# Designing a minibinder against a Methylophaga LprI family protein

The target is a lysozyme inhibitor LprI family protein from Methylophaga.

Target sequence: MRKTVLVMMGMGLISSIAHAESETHPCQSASDEKSMYDCLQQELKQAETKLSDVYDRLETRYKEDASELMDNPSQADYLAKAQDAWHQYRQTSCDFETYESRTGTGFGSIYTACLLEKTQQRTNYLQWFVDNP

Starting minibinder: MARRRRITTTNPYVLALEAYRIRREFGHRLPPEERALLSERWRRFARLNDGDSPEEIAAAAEALLEILNRIIEEYGRR

Structure prediction before any mutation:
């Protein structure tokens, strides 16, 4: 009789429990500069991936529309220009916003937190258009 | 509404980040006098690094921590 040695321990690894951790302040448990910076960089990478996904969905939609409508410039063209301008805004605005701390302790983390916040704000802005076609 | 906890750390890196976030989160809600005081204490602290005197760093951090925790107590429940 074949015993199903299911990966019961492997199912525990799945831990499909969505961690309902409070995500209002990521990286709050970090206790030193390296761990704080690394945590914020990981959060930034995740936020940039989410933004890219949202942008790509909108770009695809608006390019399909442009093909049917024969518009020039199209809404996809304006989206691309807005995204380029936003990227420059994120960088230069964070240079400006974090200026007072640029010589100080924790600047790398502060700058990364600035980029993260603006990336999340941009994602939320674009997400509205995804949700309201 | 999420409640913000008091800042208990003496770690300058953590304090700098928390102060940056609190200033952005609550700055627009503060009366002008309180906003100016927060900005003054932030500027004093934010430019300091390991090359500055430990006594100056500690004094700036203590002054900043005091106003941040007052702000959290007054506004962190809204």
């Amino acid at each position: 009789m074949r015993k199903t040695v299911l990966v019961m321990m492997g199912m525990g690894l799945i831990s499909s429990i969505a961690h309902a951790e409070s995500e209002t302040h990521p990286c709050q448990s970090a206790s030193d500069e390296k761990s704080m910076y690394d945590c914020l960089q990981q959060e930034l990478k995740q936020a940039e991936t989410k933004l890219s996904d949202v942008y790509d969905r909108l770009e695809t939609r608006y390019k399909e529309d442009a093909s049917e409508l024969m518009d020039n410039p199209s809404q996809a063209d304006y989206l691309a220009k807005a995204q380029d301008a936003w990227h420059q805004y994120r960088q230069t605005s964070c240079d400006f916003e974090t200026y007072e701390s640029r010589t100080g302790t924790g600047f790398g983390s502060i700058y990364t937190a600035c980029l993260l916040e603006k990336t999340q704000q941009r994602t939320n802005y674009l997400q509205w258009f995804v949700d309201n076609p | 509404m999420a409640r913000r906890r008091r800042i208990t750390t003496t770690n300058p890196y953590v304090l700098a980040l928390e102060a940056y976030r609190i200033r952005r989160e609550f700055g627009h809600r503060l009366p002008p006098e309180e906003r100016a005081l927060l900005s003054e204490r932030w500027r004093r602290f934010a430019r300091l690094n390991d090359g500055d005197s430990p006594e100056e760093i500690a004094a700036a951090a203590e002054a900043l921590l005091e106003i941040l925790n007052r702000i959290i107590e007054e506004y962190g429940r809204r």

All structures and changes in binding here are computed, not measured.

## Step 1: R23L and D50I

Due to R23L and D50I, the predicted interaction is undermined relative to the starting design. Binder R23, in helix 1, forms a salt bridge with target E100, which leucine cannot make. Binder D50, in a loop, only grazes target T105. The variant cannot be placed reliably on the target, so the lost charge pair is a plausible but unproven cause.

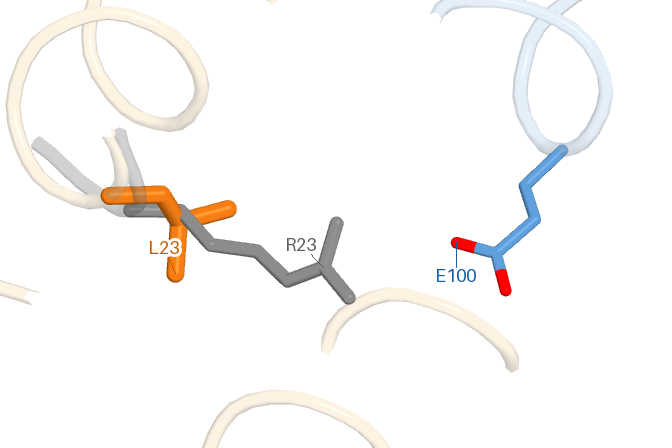
R23L near target E100, with the variant laid onto the earlier design's pose, the old side chain gray, the new one orange and the target blue. Here and below, any dashes link polar atoms that lie close in one sampled model; the text counts only contacts that most of the models share.

## Step 2: A16P, L17F and N69D

A16P, L17F and N69D vs. the running best, still the starting design: weaker predicted binding. In binder helix 1, L17 rests against target M36 and I110, and A16 lightly touches target T105 and I110. Binder N69, in helix 3, has no lasting contact. No dependable bound structure emerges. Proline may distort the helix, or phenylalanine may be too bulky for the site.

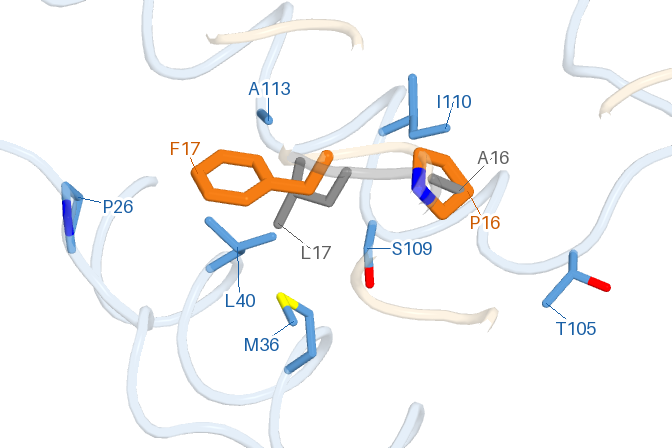
L17F and A16P overlaid on the earlier design's pose, near target M36, L40, T105 and I110.

## Step 3: V14Y and R47T

Engineered into the running best, V14Y and R47T are predicted to loosen binding. Binder V14, in helix 1, sits against target M36, while the loop residue R47 hydrogen-bonds through its backbone to target T103. Threonine could in principle keep that bond, so crowding by tyrosine is a reasonable suspect, but the variant's placement is too uncertain to tell.

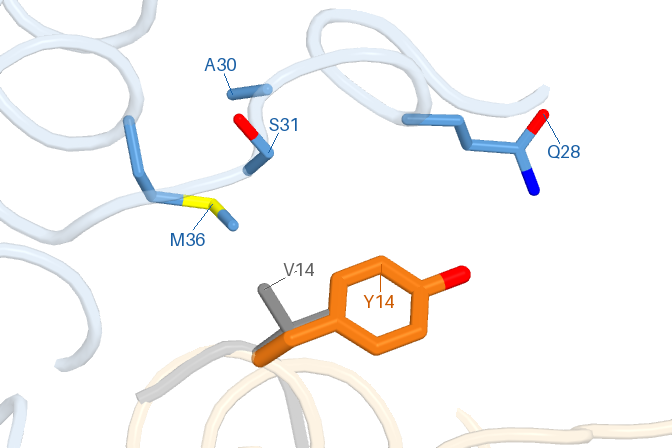
V14Y overlaid on the earlier design's pose, near target Q28, A30, S31 and M36.

## Step 4: R21L and R47P

By the model's reckoning, the variant with R21L and R47P is a far stronger binder than the running best. In binder helix 1, R21 only skims target P26, L40 and A113, whereas L21 packs against target H25. Binder P47 keeps the backbone hydrogen bond to target T103, and its neighbor L48 gains a backbone hydrogen bond to target T105. Binder V14 eases away from target M36.

Leucine probably suits these largely nonpolar surroundings better than arginine, and proline may hold the loop in a shape ready to bind. Their contributions cannot be separated, and both are carried forward.

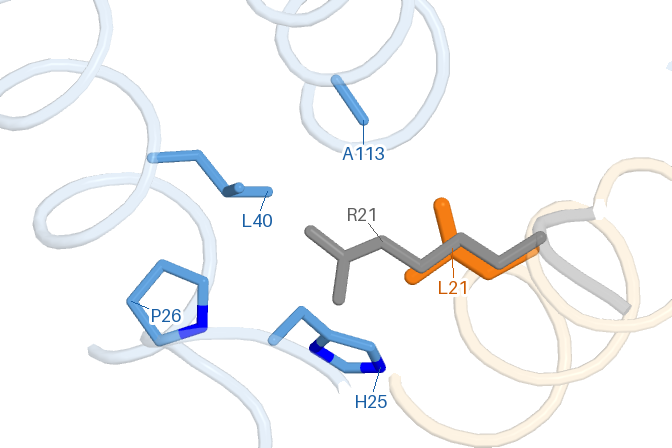
R21L with target H25, P26, L40 and A113.

## Step 5: N11L, Y13F and V14A

Our calculations indicate that N11L, Y13F and V14A together favor complex formation. In binder helix 1, Y13 lies against target E33, T105 and G106. After the binder shifts, F13 lies against target D32, E33, M36 and T105. Binder positions 11, in a loop, and 14 make only glancing contacts before and after. Binder L17 and L21 gain packing with target Q28, while L48 gives up its recently added bond.

Removing the hydroxyl and shrinking the neighboring side chain may let the ring settle against the methionine. All three mutations join the running best.

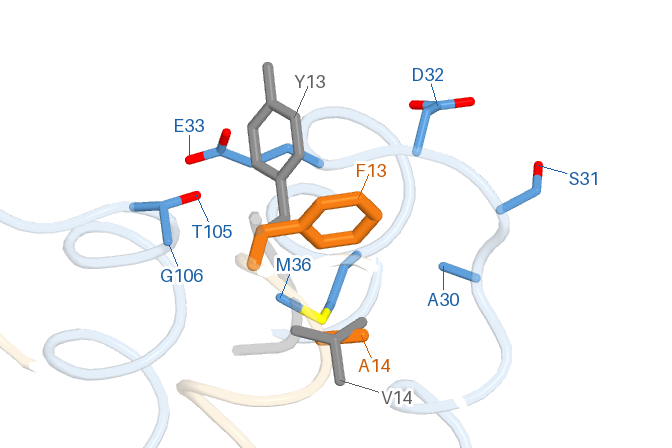
Y13F and V14A with target D32, E33, M36, T105 and G106.

## Step 6: L11G, R29L and P47G

Due to L11G, R29L and P47G, the modelled interaction is severely undermined. Beforehand, binder L11 brushes target S31, R29 in helix 1 has no stable contact, and the P47 backbone bonds to target T103. The variant yields no trustworthy pose. Glycines may make both loops more flexible and so costlier to order on binding.

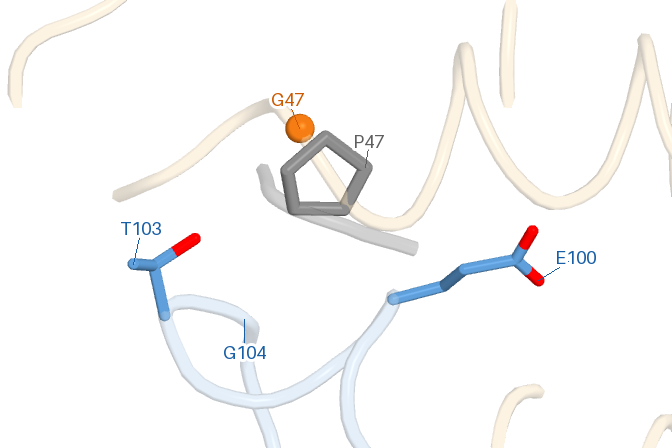
P47G overlaid on the earlier design's pose, near target E100, T103 and G104.

## Step 7: F13K, H28M and P47Y

F13K, H28M and P47Y vs. the running best: much weaker in the prediction. Binder K13 touches target E33, T105 and G106 and makes a backbone hydrogen bond to E33, but lacks the ring's packing with target D32 and M36. Binder Y47 loses the bond to target T103, and position 28 in helix 1 has no steady contact either way.

The binder moves, gaining contacts near its N-terminus but losing packing with target Q28 and the hydrogen bond from its W42 to target E100. A positive charge near acidic residues apparently does not offset these losses.

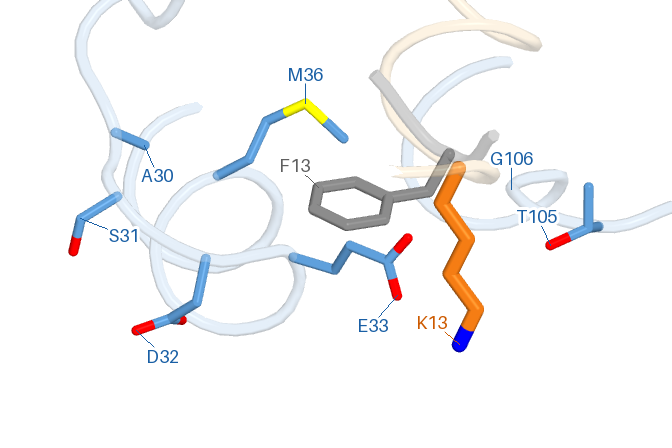
F13K with target D32, E33, M36, T105 and G106.

## Step 8: R5K, L21D and P47I

Engineered into the running best, R5K, L21D and P47I loosen predicted binding. Binder R5, in a loop, grazes target E23, whereas K5 lies against target E21. Binder I47 keeps the backbone bond to target T103. Binder D21 replaces leucine's packing against target Q28 with a hydrogen bond, while binder E18 loses its own bond to that glutamine. The likely result is an exchange of polar partners, paid for with nonpolar contact and perhaps loop rigidity.

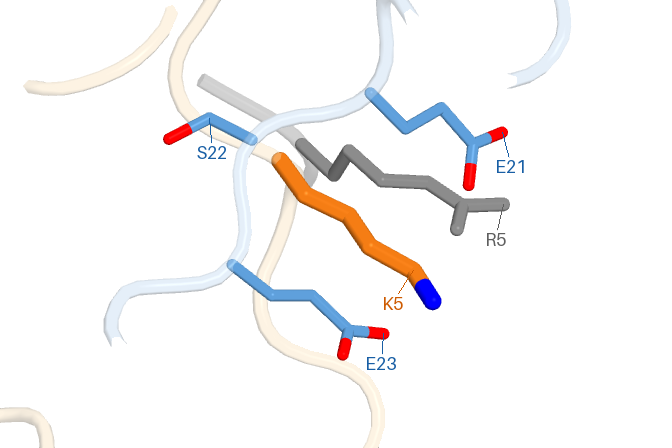
R5K near target E21, S22 and E23, with the old binder laid onto the new pose.

## Step 9: R70E and R78Q

By the model's reckoning, the variant with R70E and R78Q is a weaker binder than the running best. Neither binder position, in helix 3 and at the C-terminus, steadily touches the target before or after. Yet the pose shifts: binder L21 and A46 leave target Q28 and S101, respectively, and binder F45 meets target T105. Direct contacts do not explain the result, though a less positive binder may be less attracted to this acidic site.

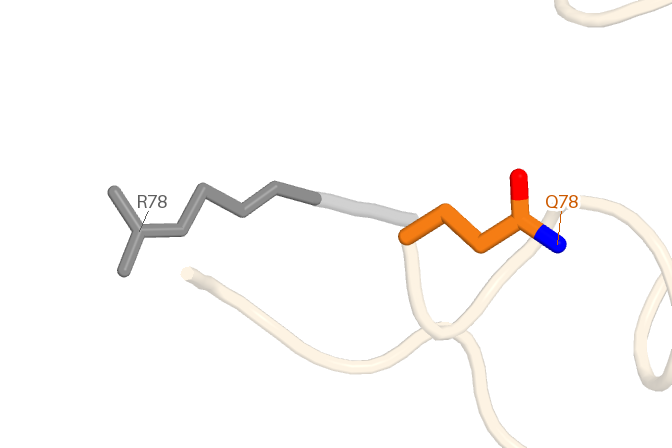
R78Q with the old binder laid onto the new pose and no target residue close enough to draw.

## Step 10: F13E and A46H

Our calculations indicate that F13E and A46H strongly disfavor complex formation. Binder E13 gains a hydrogen bond to target T105 but loses packing with target D32 and M36, and brings a negative charge beside target E33. In binder helix 2, H46 keeps alanine's contact with target S101 and adds hydrogen bonds to the backbone of target E100 and G104.

Meanwhile, binder W42 loses its bond to target E100, and binder L17 and L21 leave target Q28. The new hydrogen bonds seem worth less than the interactions given up.

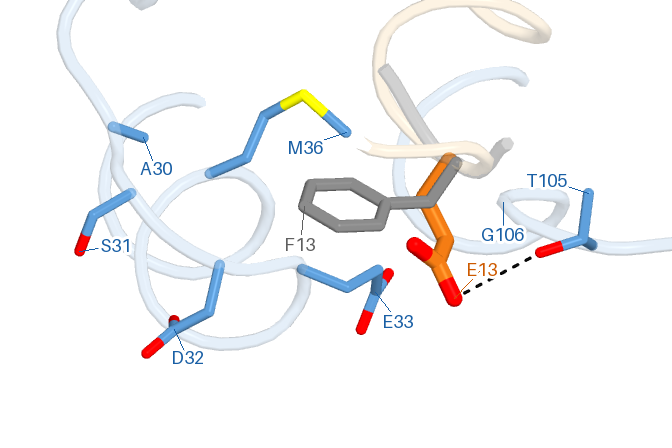
F13E with target D32, E33, M36, T105 and G106.

## Step 11: R43L and P47G

Due to R43L and P47G, the computed interaction is greatly undermined. Binder R43, in helix 2, lies against target E100 and forms a salt bridge with it, while P47 bonds to target T103. Neither replacement holds any contact. The binder shifts, and despite gains elsewhere, its W42, A46 and L48 lose interactions with target E100, S101 and T105, respectively. Removing both a charge pair and a backbone constraint probably unsettles this whole region.

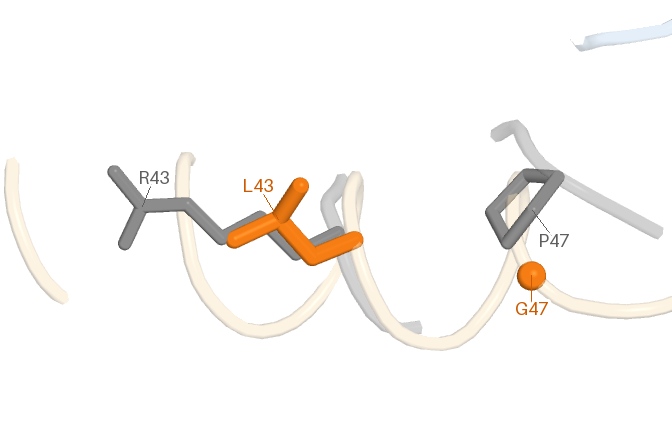
P47G and R43L with the old binder laid onto the new pose and no target residue close enough to draw.

## Step 12: Y20R, H28K and A46G

Y20R, H28K and A46G vs. the running best: far weaker predicted binding. Binder Y20, in helix 1, hydrogen-bonds to target E97 and nestles against target E97, T98, I110 and C114. Binder A46 touches target S101, while H28 has no steady partner. The variant has no reliable placement. Arginine probably fits the tyrosine's partly nonpolar site poorly, and glycine may both remove a contact and destabilize helix 2.

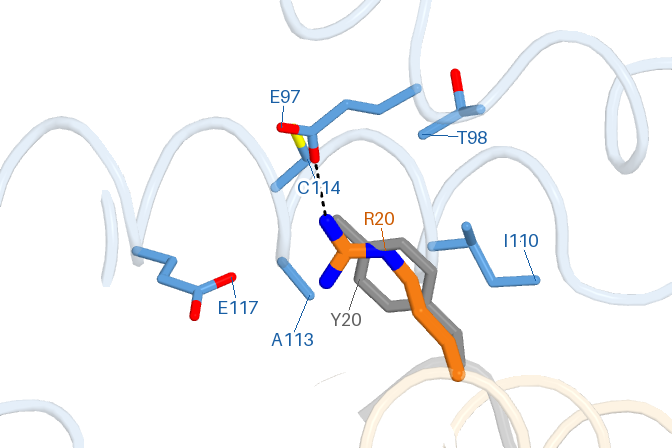
Y20R with target E97, T98, I110, A113, C114 and E117.

## Step 13: R43F and R78H

Engineered into the running best, R43F and R78H are expected to loosen binding. Binder F43 still lies against target E100 but cannot form the salt bridge, and position 78 stays out of contact. Binder W42 switches its hydrogen bond to the backbone of target E100, and packing is traded elsewhere. Together with step 11, this suggests that bulk cannot replace charge at binder position 43.

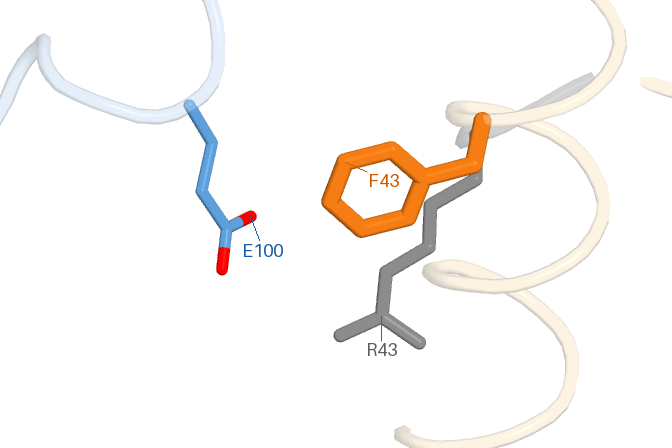
R43F near target E100, with the old binder laid onto the new pose.

## Step 14: D50P and A61G

By the model's reckoning, the variant with D50P and A61G is about as good a binder as the running best. Neither binder position, in a loop and in helix 3 respectively, holds a target contact before or after. That may explain why even proline and glycine are tolerated. The mutations are not carried forward.

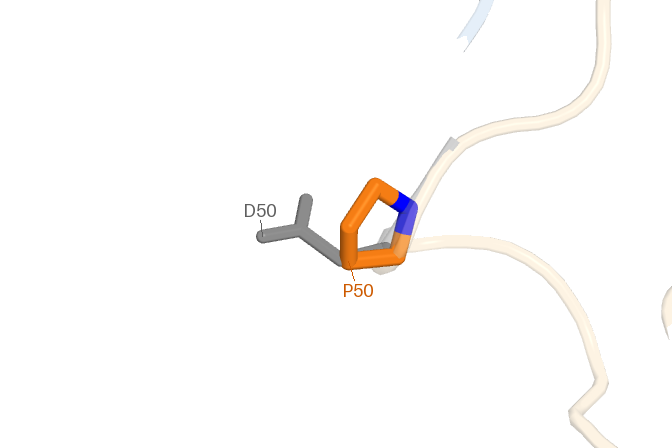
D50P, with no target residue close enough to draw.

## Step 15: A16L and N49T

Our calculations indicate that A16L and N49T strongly disfavor complex formation. Binder L16 packs against target G106 and I110, where alanine makes only light contact. However, binder F13 loses packing with target T105, and Y20 trades packing with target E97 and T98 for target A113. In the binder loop, T49 still touches target G104 but lacks asparagine's hydrogen bond to the backbone of target T103. Leucine may wedge its neighbors out of place, and the missing bond may add to the cost.

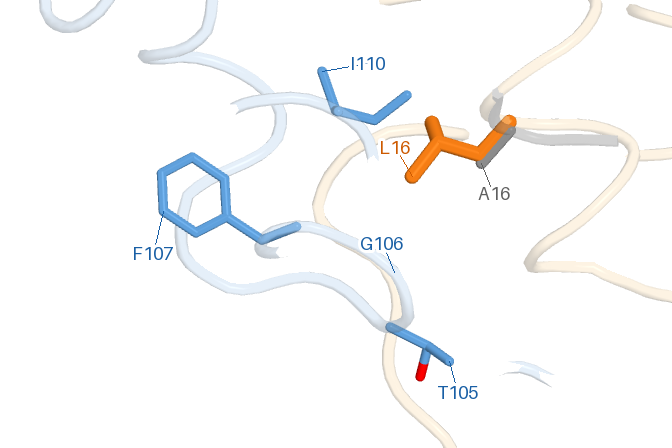
A16L with target T105, G106, F107 and I110.

## Step 16: R5P and R78Q

With R5P and R78Q, the predicted interaction is essentially undisturbed. Binder position 5 swaps a glancing contact with target E23 for one with target S22, and position 78 remains free. Binder L21 loses its packing with target Q28 at no evident cost. Tolerance of R78Q here points to R70E as the likelier cause in step 9. The running best is unchanged.

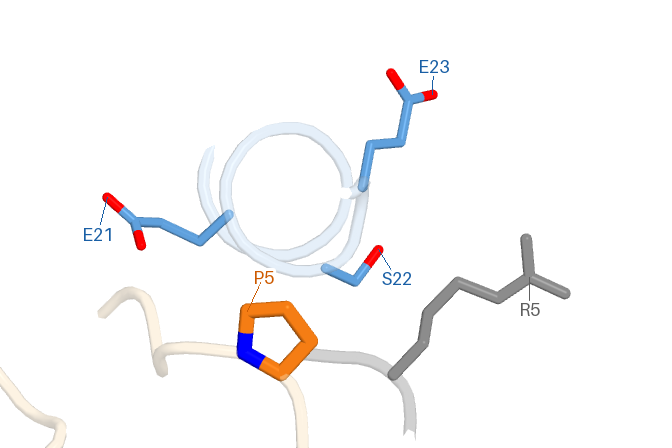
R5P with target E21, S22 and E23.

## Step 17: E18W and A46L

E18W and A46L vs. the running best: much weaker computed binding. In binder helix 1, W18 packs against target E23 and Q28 in place of glutamate's hydrogen bond to Q28. Binder L46 only skims target E100, S101, G104 and T105, whereas alanine fits against S101. The pose shifts, and binder W42 also loses its packing with that serine. Leucine may hold helix 2 off the target, although the lost hydrogen bond could matter too.

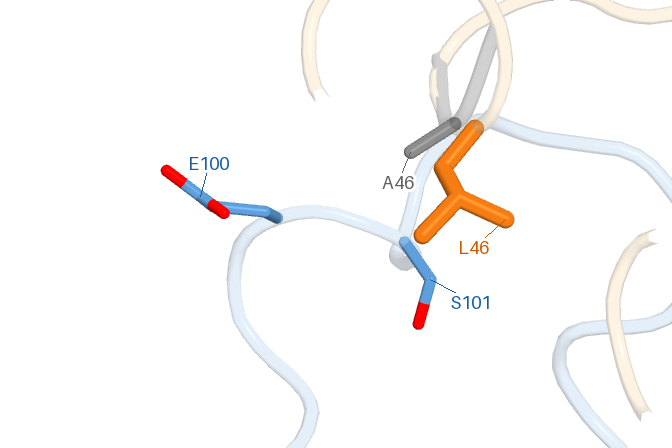
A46L near target E100 and S101, with the old binder laid onto the new pose.

## The resulting design

The overall best is the design from step 5, carrying N11L, Y13F, V14A, R21L and R47P. It is predicted to bind far better than the starting design, and its interface is modelled with confidence.

Final sequence: MARRRRITTTLPFALALEAYLIRREFGHRLPPEERALLSERWRRFAPLNDGDSPEEIAAAAEALLEILNRIIEEYGRR

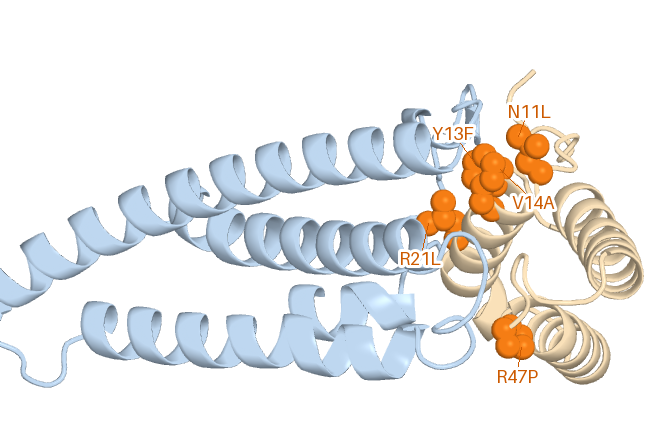
The whole final complex, with the target pale blue, the binder pale orange and the side chains that differ from the start as orange spheres.

## What this target wants from a binder

Every step combines mutations, so preferences at single positions are inferences.

Along binder helix 1, the predictions favor an aromatic and aliphatic face. F13 and L17 cover target M36, L17 and Y20 meet target I110, and L21 lies by target Q28. Small alanines at binder positions 14 and 16 appear to leave room for this fit, while binder E18 and Y20 hydrogen-bond to target Q28 and E97, respectively.

Opposite target E100, the predictions favor positive charge from binder R23 and R43, along with a hydrogen bond from W42. Binder R24 similarly pairs with target E117. Against the target loop from S101 to T105, they favor a small alanine at binder position 46, a rigid proline at 47, backbone hydrogen bonding from L48 and an asparagine at 49.

The changes to avoid, on these predictions, are charged residues at binder positions 13, 20 and 21, extra bulk at 14, 16 and 46, glycine at 46 or 47, proline within helix 1, and loss of the arginines facing target E100. An added contact tends not to pay when it displaces those around it.